Mutating a nanobody against a fungal HIT domain-containing protein

The target is a HIT domain-containing protein from Agaricomycetes: MATTHDDQCVFCLIIQGTIPSFKLFETEHSLAFLDINPISEGHTQVIPKCKYTHLDSETFRPGLKLISTGLDHAKTLGDLPDEYLRDIGPVLKKVALSTGIEAYNIVQNNGEIAFQHVGHVHFHVLPKPSEEEGLILTIGQNWPQKNVGKEELAATLAKMKERL

The starting nanobody binder, numbered sequentially rather than by an antibody scheme: QVQLVESGGGLVQAGGSLTLSCVASGRTDYVKYMGWFRQAPGKEREFVAAILLSAGLTNYADSVKGRFTISRDDAKNTVYLQMNSLKPEETAVYYCAAVDSYTRGFGSIFLLYWGQGTQVTVSS

Predicted starting complex, target first:
């Protein structure tokens, strides 16, 4: 038996047309397609089409060659060039309105512990047609909250400002 | 957790036909796509054909449209690649691929699996 798991990105394969999808809408920078495991009708993936370029690799590690497959892309939001990110907002709006469902969530996860399961930046458009469908959150006092004072908030603010 | 076994490769004359098979086994309930890629000596692995199992939606590389057909037998967890009018440049190792997908929370997990490949040799 010689079954292998390849880290080649499924979303890149969908962008290339290699794997068929239910394409809703495409722009120069973005692709929107239906999720095949929807949590509600109209659950849509919106993904940037950018490849993570040689420029970024050479800037950080001179001589580093891009992946020979030609599939290189932004894995998390921080990797996504601003040009592609500017396109995402209007696309998300257009997709959300096309569902005809007034209530919805838009979610973009970064990192496995934050529930990112595909290593390609993607935005979920999650229609919420009822309290029982779509994204179901455990709301209220079930989530741990930090009890913070003014001094702690100011320290947090200062640390974040230093990293801007 | 998904195993893929290809069969049906071999030697064929140019203009001839072959049928490749790929059987998926193991935890196959969540396999959503299956397809075929090929790799000629000294070249990159390239896409040939794919099928979305739930809807029968297919896609083909431009170089094989009209000559190759992907199909499935859901009862056997098997996909087929019918290759007609074969050309010598289609000599390659042909790999079956499967995409396993299931929901965790509101997001989908995708896992890509490959078989070991089967040699197709098209003589002139």
């Amino acid at each position: 038996m010689a079954t292998t798991h390849d880290d080649q990105c499924v979303f890149c394969l969908i962008i290339q047309g290699t794997i068929p999808s239910f394409k809703l809408f495409e722009t120069e920078h973005s692709l929107a397609f239906l999720d095949i495991n929807p949590i509600s009708e109209g659950h849509t993936q919106v993904i940037p089409k950018c490849k993570y370029t040689h420029l970024d690799s050479e800037t950080f590690r001179p001589g580093l060659k891009l992946i020979s497959t030609g599939l290189d892309h932004a894995k998390t939001l921080g990797d996504l060039p601003d040009e592609y990110l500017r396109d995402i907002g209007p696309v998300l709006k257009k997709v959300a309105l096309s569902t005809g469902i007034e209530a919805y969530n838009i979610v973009q996860n970064n990192g496995e512990i934050a529930f990112q399961h595909v290593g390609h930046v993607h935005f979920h458009v999650l229609p919420k047609p009822s309290e029982e469908e779509g994204l179901i959150l455990t709301i209220g006092q079930n989530w741990p909250q930090k009890n913070v004072g003014k001094e702690e908030l100011a320290a947090t603010l200062a640390k974040m400002k230093e990293r801007l | 957790q998904v195993q893929l076994v290809e069969s049906g490769g071999g030697l064929v004359q140019a203009g001839g036909s072959l049928t490749l098979s790929c059987v998926a086994s193991g935890r196959t309930d969540y396999v959503k796509y299956m397809g075929w890629f090929r790799q000629a000596p000294g070249k990159e692995r390239e896409f040939v054909a794919a099928i979305l199992l739930s809807a029968g939606l297919t896609n083909y590389a431009d170089s094989v449209k009209g000559r190759f057909t992907i199909s499935r037998d859901d009862a056997k967890n098997t996909v087929y690649l019918q290759m007609n009018s074969l050309k010598p440049e289609e000599t390659a190792v042909y790999y079956c691929a499967a995409v396993d997908s299931y929901t965790r929370g509101f997001g989908s997990i995708f896992l890509l699996y490959w078989g070991q490949g089967t040699q197709v040799t098209v003589s002139s």

Nothing here is measured in a lab, so every structure and every outcome is a computed prediction.

Is mutating the binder's Leu112 to Phe, where the CDR3 leucine lies against the target's Asp6 and shares a backbone hydrogen bond with it, a neutral change for binding? No, it is predicted to be highly beneficial, and this design becomes the current lead. Phe112 keeps both interactions and also reaches the target's Gln8 and Leu13. The larger ring probably covers surface that leucine leaves exposed.

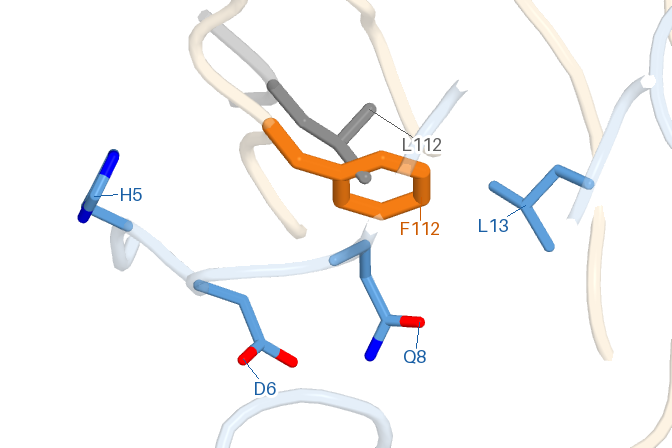
Leu112 to Phe near the target's Asp6, Gln8 and Leu13, with the old side chain gray, the new one orange and target residues blue. The close-ups each come from a single predicted structure, whose polar contacts are dashed; a bond that most other predictions lack is treated as absent in the text.

Do Asp29 to Glu, Leu52 to Asn, Thr103 to Arg and Arg104 to Tyr undermine the current lead? Asp29 has no steady partner, while Leu52 touches the target's Phe22 and Ile36, Thr103 its Asn37 and Arg104 its His117. Yes, predicted binding weakens. Arg103 reaches the target's Ile39, but Tyr104 loses a backbone hydrogen bond to His117 and Asn52 only grazes its neighbors. A polar amide on that hydrophobic patch is a plausible culprit, though it is not tested alone.

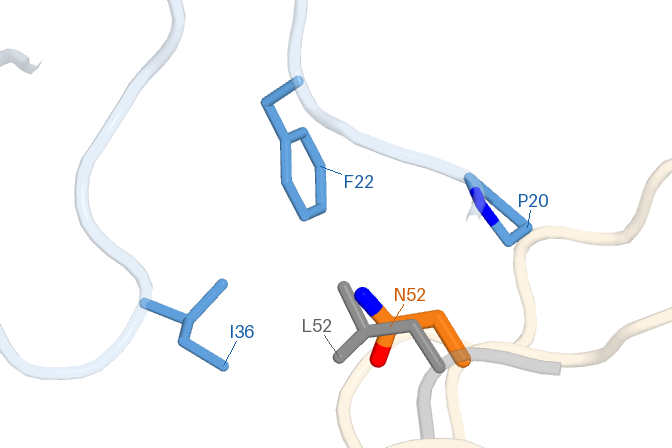
Leu52 to Asn near the target's Pro20, Phe22 and Ile36.

How does Phe106 to Ile change affinity, given that this CDR3 ring sits among the target's Ile39, Val107, His124, Leu126 and Leu135? It probably lowers it. Ile106 keeps only Val107 and Leu135, suggesting that in this design the smaller side chain underfills the pocket.

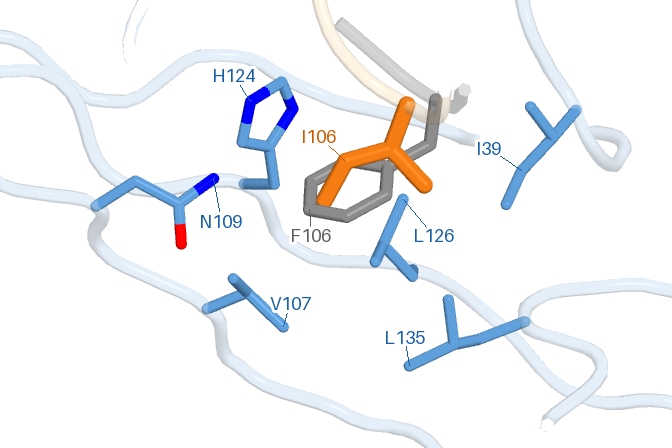
Phe106 to Ile among the target's Ile39, Val107, His124, Leu126 and Leu135.

Are Tyr33 to Trp, Val99 to Ile, Thr103 to Arg and Phe110 to Tyr neutral together? Tyr33 contacts the target's Ile19, Pro20 and Ile36, Val99 grazes its Val10, Thr103 meets its Asn37, and Phe110 covers its Val10, Phe11 and Val118. No, they are predicted to help, and all four pass into the current lead. Trp33 and Tyr110 preserve the old contacts, including a hydrogen bond from position 33 to the target's Pro20 backbone. Ile99 settles against the target's Val10 and Ile19, while Arg103 adds its Ile39 and a hydrogen bond to its Pro38 backbone. Fuller packing may explain the gain, but no single mutation can claim it.

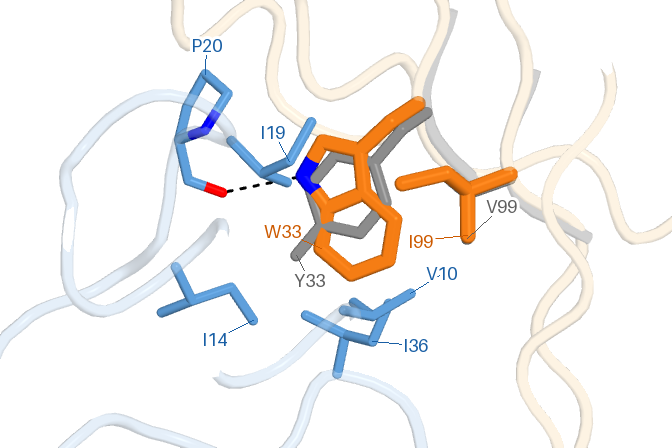
Tyr33 to Trp and Val99 to Ile near the target's Val10, Ile19, Pro20 and Ile36.

Does Lys32 to Tyr undermine the current lead, whose CDR1 lysine leans on the target's Ile36 and hydrogen-bonds to its Asn37? Yes, the model expects weaker binding. Tyr32 keeps Ile36 but loses the hydrogen bond. A long, flexible side chain with a charged tip may suit this spot better than a rigid ring.

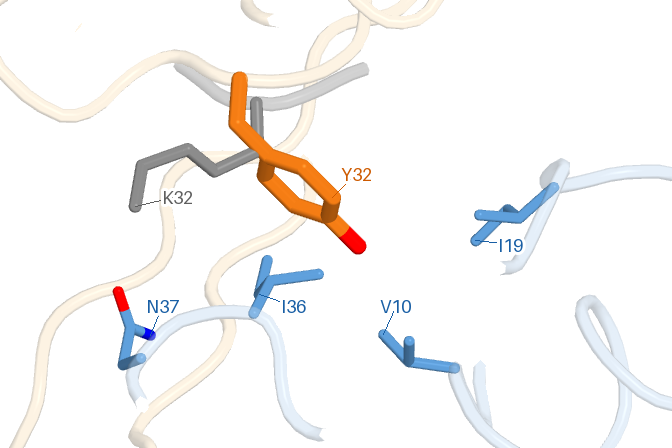
Lys32 to Tyr beside the target's Ile36 and Asn37.

How do Ser54 to Ile, Arg104 to Val and Phe106 to Ile change affinity? Ser54 has no steady contact, Arg104 rests on the target's His117, and Phe106 occupies the pocket around its Val107. They probably raise it, and the current lead takes on all three. Ile54 brushes the target's Phe22 and Ile36, Val104 keeps His117, and Ile106 meets the target's Val107, His124 and Leu126. Elsewhere, the binder's Trp33 reaches the target's Val10, and framework Glu44 forms a salt bridge with the target's Lys65. Since Ile106 alone fares worse in an earlier lead, either its surroundings matter or the other two mutations outweigh its cost.

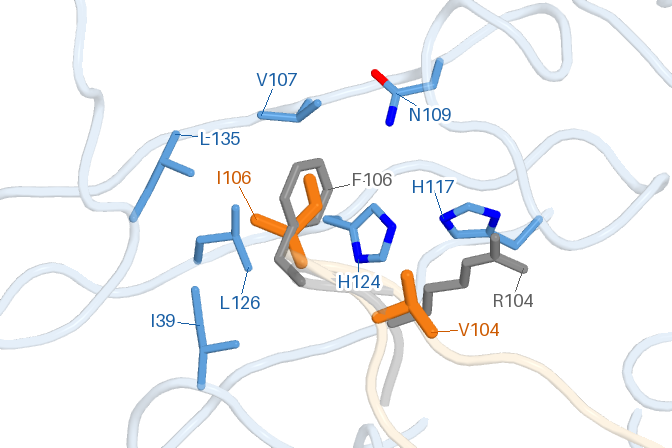
Phe106 to Ile and Arg104 to Val near the target's Val107, His117, His124 and Leu126.

Is Val104 to Tyr, at the contact with the target's His117, a neutral change? Yes, predicted binding stays about the same, and the current lead keeps valine. Tyr104 also rests on His117, as arginine does in earlier designs, so this contact seems to accept very different side chains.

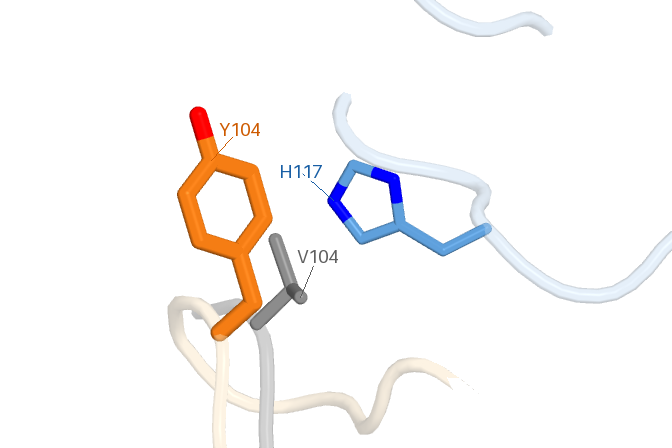
Val104 to Tyr beside the target's His117.

Do Ile54 to Arg, Thr58 to Asn and Arg103 to Ile undermine the current lead? Ile54 skims the target's Phe22 and Ile36, Thr58 skims its Pro20, and Arg103 lies along its Asn37 and Ile39. Yes, predicted binding falls sharply. Arg54 and Asn58 find no steady partner, Ile103 keeps only Asn37, and the Glu44 salt bridge disappears. Shorter reach at 103 and a charge beside the hydrophobic patch could both contribute.

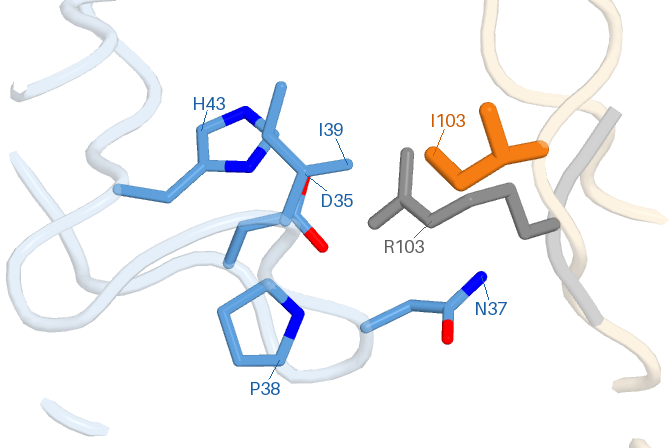
Arg103 to Ile near the target's Asp35, Asn37 and Ile39.

How do Asn59 to Arg, Ile99 to Leu, Ser101 to Gln and Tyr110 to His change affinity? Asn59 and Ser101 hydrogen-bond to the target's Gly17 backbone and Asn37 respectively, Ile99 touches its Val10 and Ile19, and Tyr110 covers its Val10, Phe11 and Val118. They probably lower it greatly. Arg59 keeps its bond, but Gln101 loses the one to Asn37, Leu99 loses Ile19 and His110 loses Phe11. Several small losses of fit may add up.

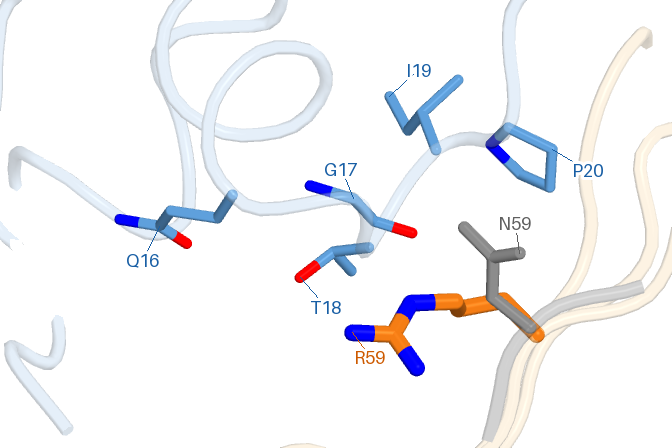
Asn59 to Arg near the target's Gly17, Thr18 and Pro20.

Are Leu52 to Arg, Leu57 to Ile and Ser108 to Thr neutral, when both leucines cover the target's Pro20 and Phe22 and the serine hydrogen-bonds to its Asn37? No, they are predicted to be very detrimental. The binder cannot be placed reliably, so there are no new contacts to interpret. Burying a charge at position 52 is one possible cause.

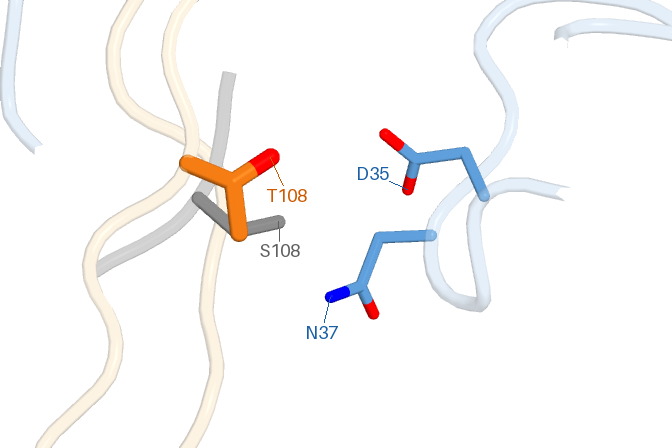
Ser108 to Thr near the target's Asp35 and Asn37.

Does Ile99 to Met undermine the current lead's hold on the target's Val10 and Ile19? No, it is predicted to keep pace, and isoleucine stays. Met99 only grazes those two and the target's Ile36. The binder's Trp33 moves its hydrogen bond from the target's Pro20 backbone to that of Thr18, and the binder's Phe112 picks up Ile19, so neighbors may be compensating.

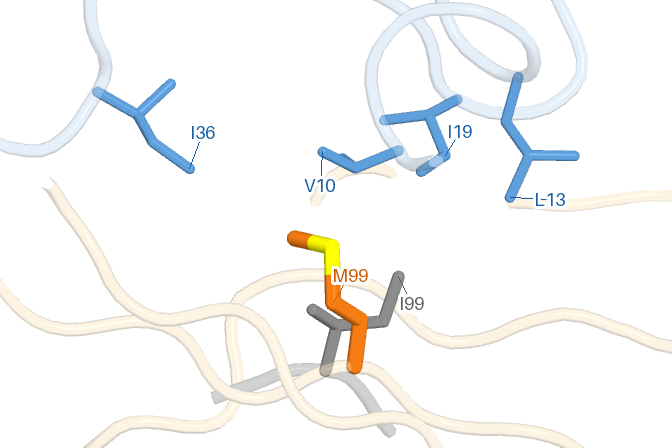
Ile99 to Met near the target's Val10, Ile19 and Ile36.

How do Leu52 to Tyr, Ile106 to Val and Ile109 to Pro change affinity? Leu52 covers the target's Pro20 and Phe22, Ile106 its Val107, His124 and Leu126, and Ile109 its His117. They probably lower it a great deal. Tyr52 loses Pro20, Val106 trades Leu126 for the target's Leu135, and Pro109 keeps His117. Crowding at 52 or a stiffened CDR3 could be responsible.

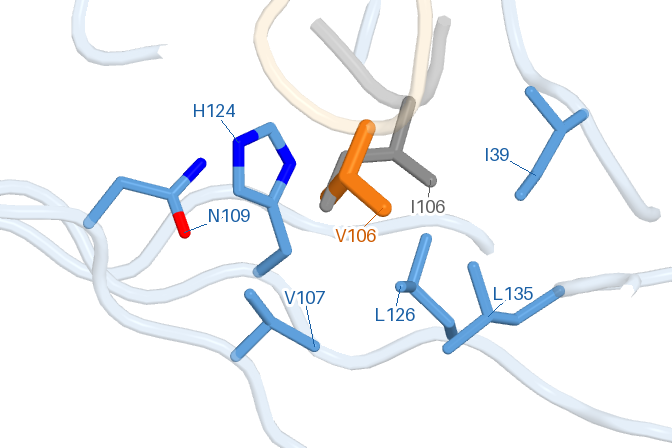
Ile106 to Val near the target's Val107, His124, Leu126 and Leu135.

Is Ile54 to Val neutral, given that the isoleucine only brushes the target's Phe22 and Ile36? Yes, predicted binding hardly moves, and the current lead is unchanged. Val54 makes no steady contact and the Glu44 salt bridge is lost, so neither interaction appears essential.

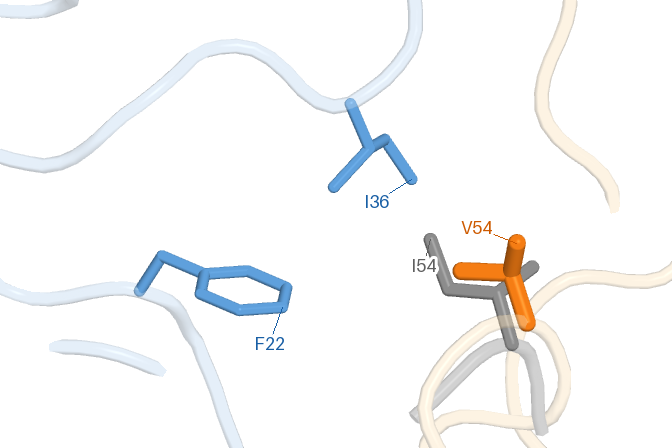
Ile54 to Val near the target's Phe22 and Ile36.

Does Leu52 to Tyr by itself undermine the current lead's fit over the target's Pro20 and Phe22? Yes, and the predicted loss is large. Tyr52 touches the target's Phe22 and Ile36 but leaves Pro20, while the binder's Trp33 loses Val10, Ile36 and its hydrogen bond to Pro20. The bulky ring probably disturbs the adjacent tryptophan, and could by itself account for the earlier drop involving Tyr52.

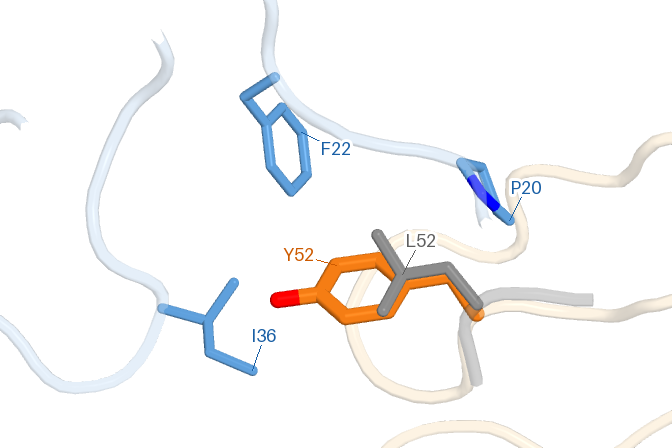
Leu52 to Tyr near the target's Pro20, Phe22 and Ile36.

How does Arg103 to Glu change affinity, where the arginine runs along the target's Asn37 and Ile39? It probably lowers it. Glu103 gives up both contacts and puts a negative charge close to the target's Asp35, so repulsion is a likely factor.

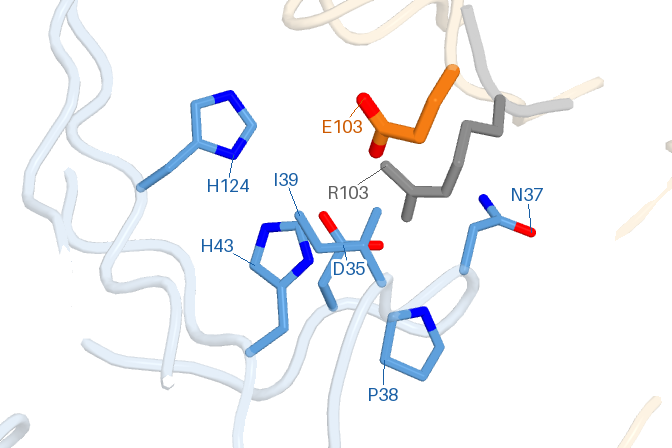
Arg103 to Glu near the target's Asp35, Asn37 and Ile39.

Are Ile51 to Ala, Ile54 to Glu and Leu57 to Val neutral? Ile51 skims the target's Pro20, Ile54 skims its Phe22 and Ile36, and Leu57 rests on Pro20 and Phe22. No, the predicted harm is severe. Ala51 and Glu54 make no steady contact, and Val57 hardly reaches Phe22. Together they seem to strip CDR2 of the hydrophobic bulk that covers this patch.

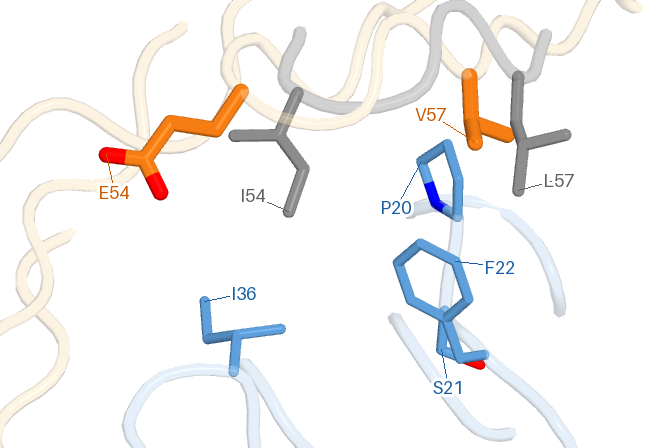
Leu57 to Val and Ile54 to Glu near the target's Pro20, Phe22 and Ile36.

Does Lys32 to Val undermine the current lead, where the lysine leans on the target's Ile36? Yes, binding is predicted to weaken. Val32 still touches Ile36, but the binder's Trp33 loses that residue, Val10 and its hydrogen bond to Pro20. A similar shift is tolerated with Met99, so the contacts do not fully explain the drop.

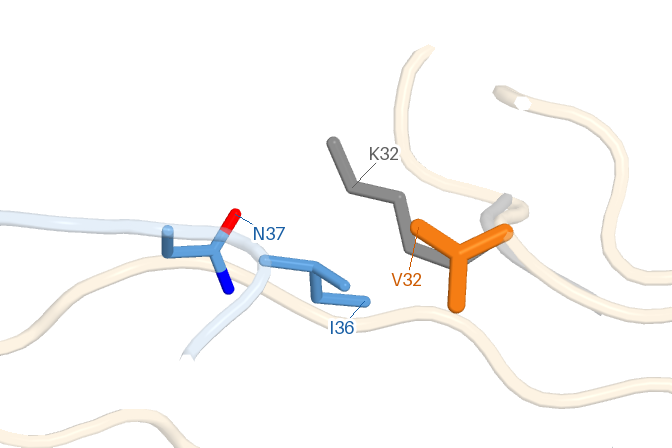
Lys32 to Val beside the target's Ile36 and Asn37.

How do Trp33 to Phe, Leu52 to Tyr and Ile99 to Val change affinity? Trp33 touches the target's Val10, Ile19 and Ile36 and hydrogen-bonds to its Pro20 backbone, Leu52 covers Pro20 and the target's Phe22, and Ile99 meets Val10 and Ile19. They probably lower it steeply. Phe33 has no side-chain donor for that bond, Tyr52 holds only Phe22, and Val99 just grazes Ile19. Tyr52 alone is predicted to be very costly, so the share of the other two is unclear.

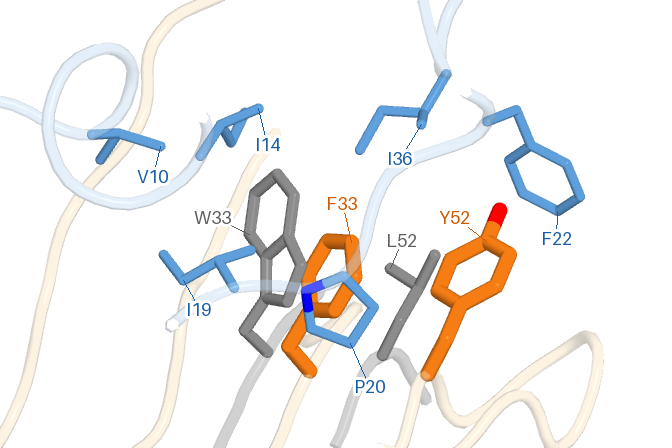
Trp33 to Phe and Leu52 to Tyr near the target's Val10, Ile19, Pro20, Phe22 and Ile36.

The best design overall carries Tyr33 to Trp, Ser54 to Ile, Val99 to Ile, Thr103 to Arg, Arg104 to Val, Phe106 to Ile, Phe110 to Tyr and Leu112 to Phe. It is predicted to bind far better than the start, with a confidently modelled interface.

Its sequence: QVQLVESGGGLVQAGGSLTLSCVASGRTDYVKWMGWFRQAPGKEREFVAAILLIAGLTNYADSVKGRFTISRDDAKNTVYLQMNSLKPEETAVYYCAAIDSYRVGIGSIYLFYWGQGTQVTVSS

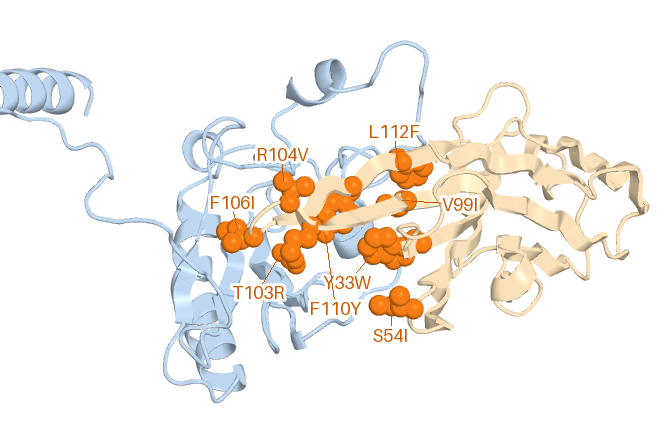
The final complex, with the target pale blue, the binder pale orange and side chains that differ from the start as orange spheres.

The predictions favor a binder that covers this target's hydrophobic patches with well-fitted side chains. Phe112, against the target's Leu13, is the clearest single gain. The favored design also sets aromatic Trp33 and Tyr110 and aliphatic Ile99 around the target's Val10, Phe11 and Ile19, with Leu52 and Leu57 over its Pro20 and Phe22. Position 106 puts a hydrophobic side chain beside the target's Val107 and His124, with the best size possibly depending on its surroundings. Among polar residues, the predictions favor keeping Lys32 and Arg103, along with Ser101 and Ser108 bonding to the target's Asn37 and Asn59 to its Gly17 backbone.

Positions 54, 99 and 104 tolerate valine, methionine and tyrosine respectively. The predictions argue against tyrosine at 52, tyrosine or valine at 32, and a negative charge at 103 near the target's Asp35. On the weaker evidence of combined mutations, they also disfavor polar residues at 52, charges at 54 and shrinking the hydrophobic side chains of CDR2.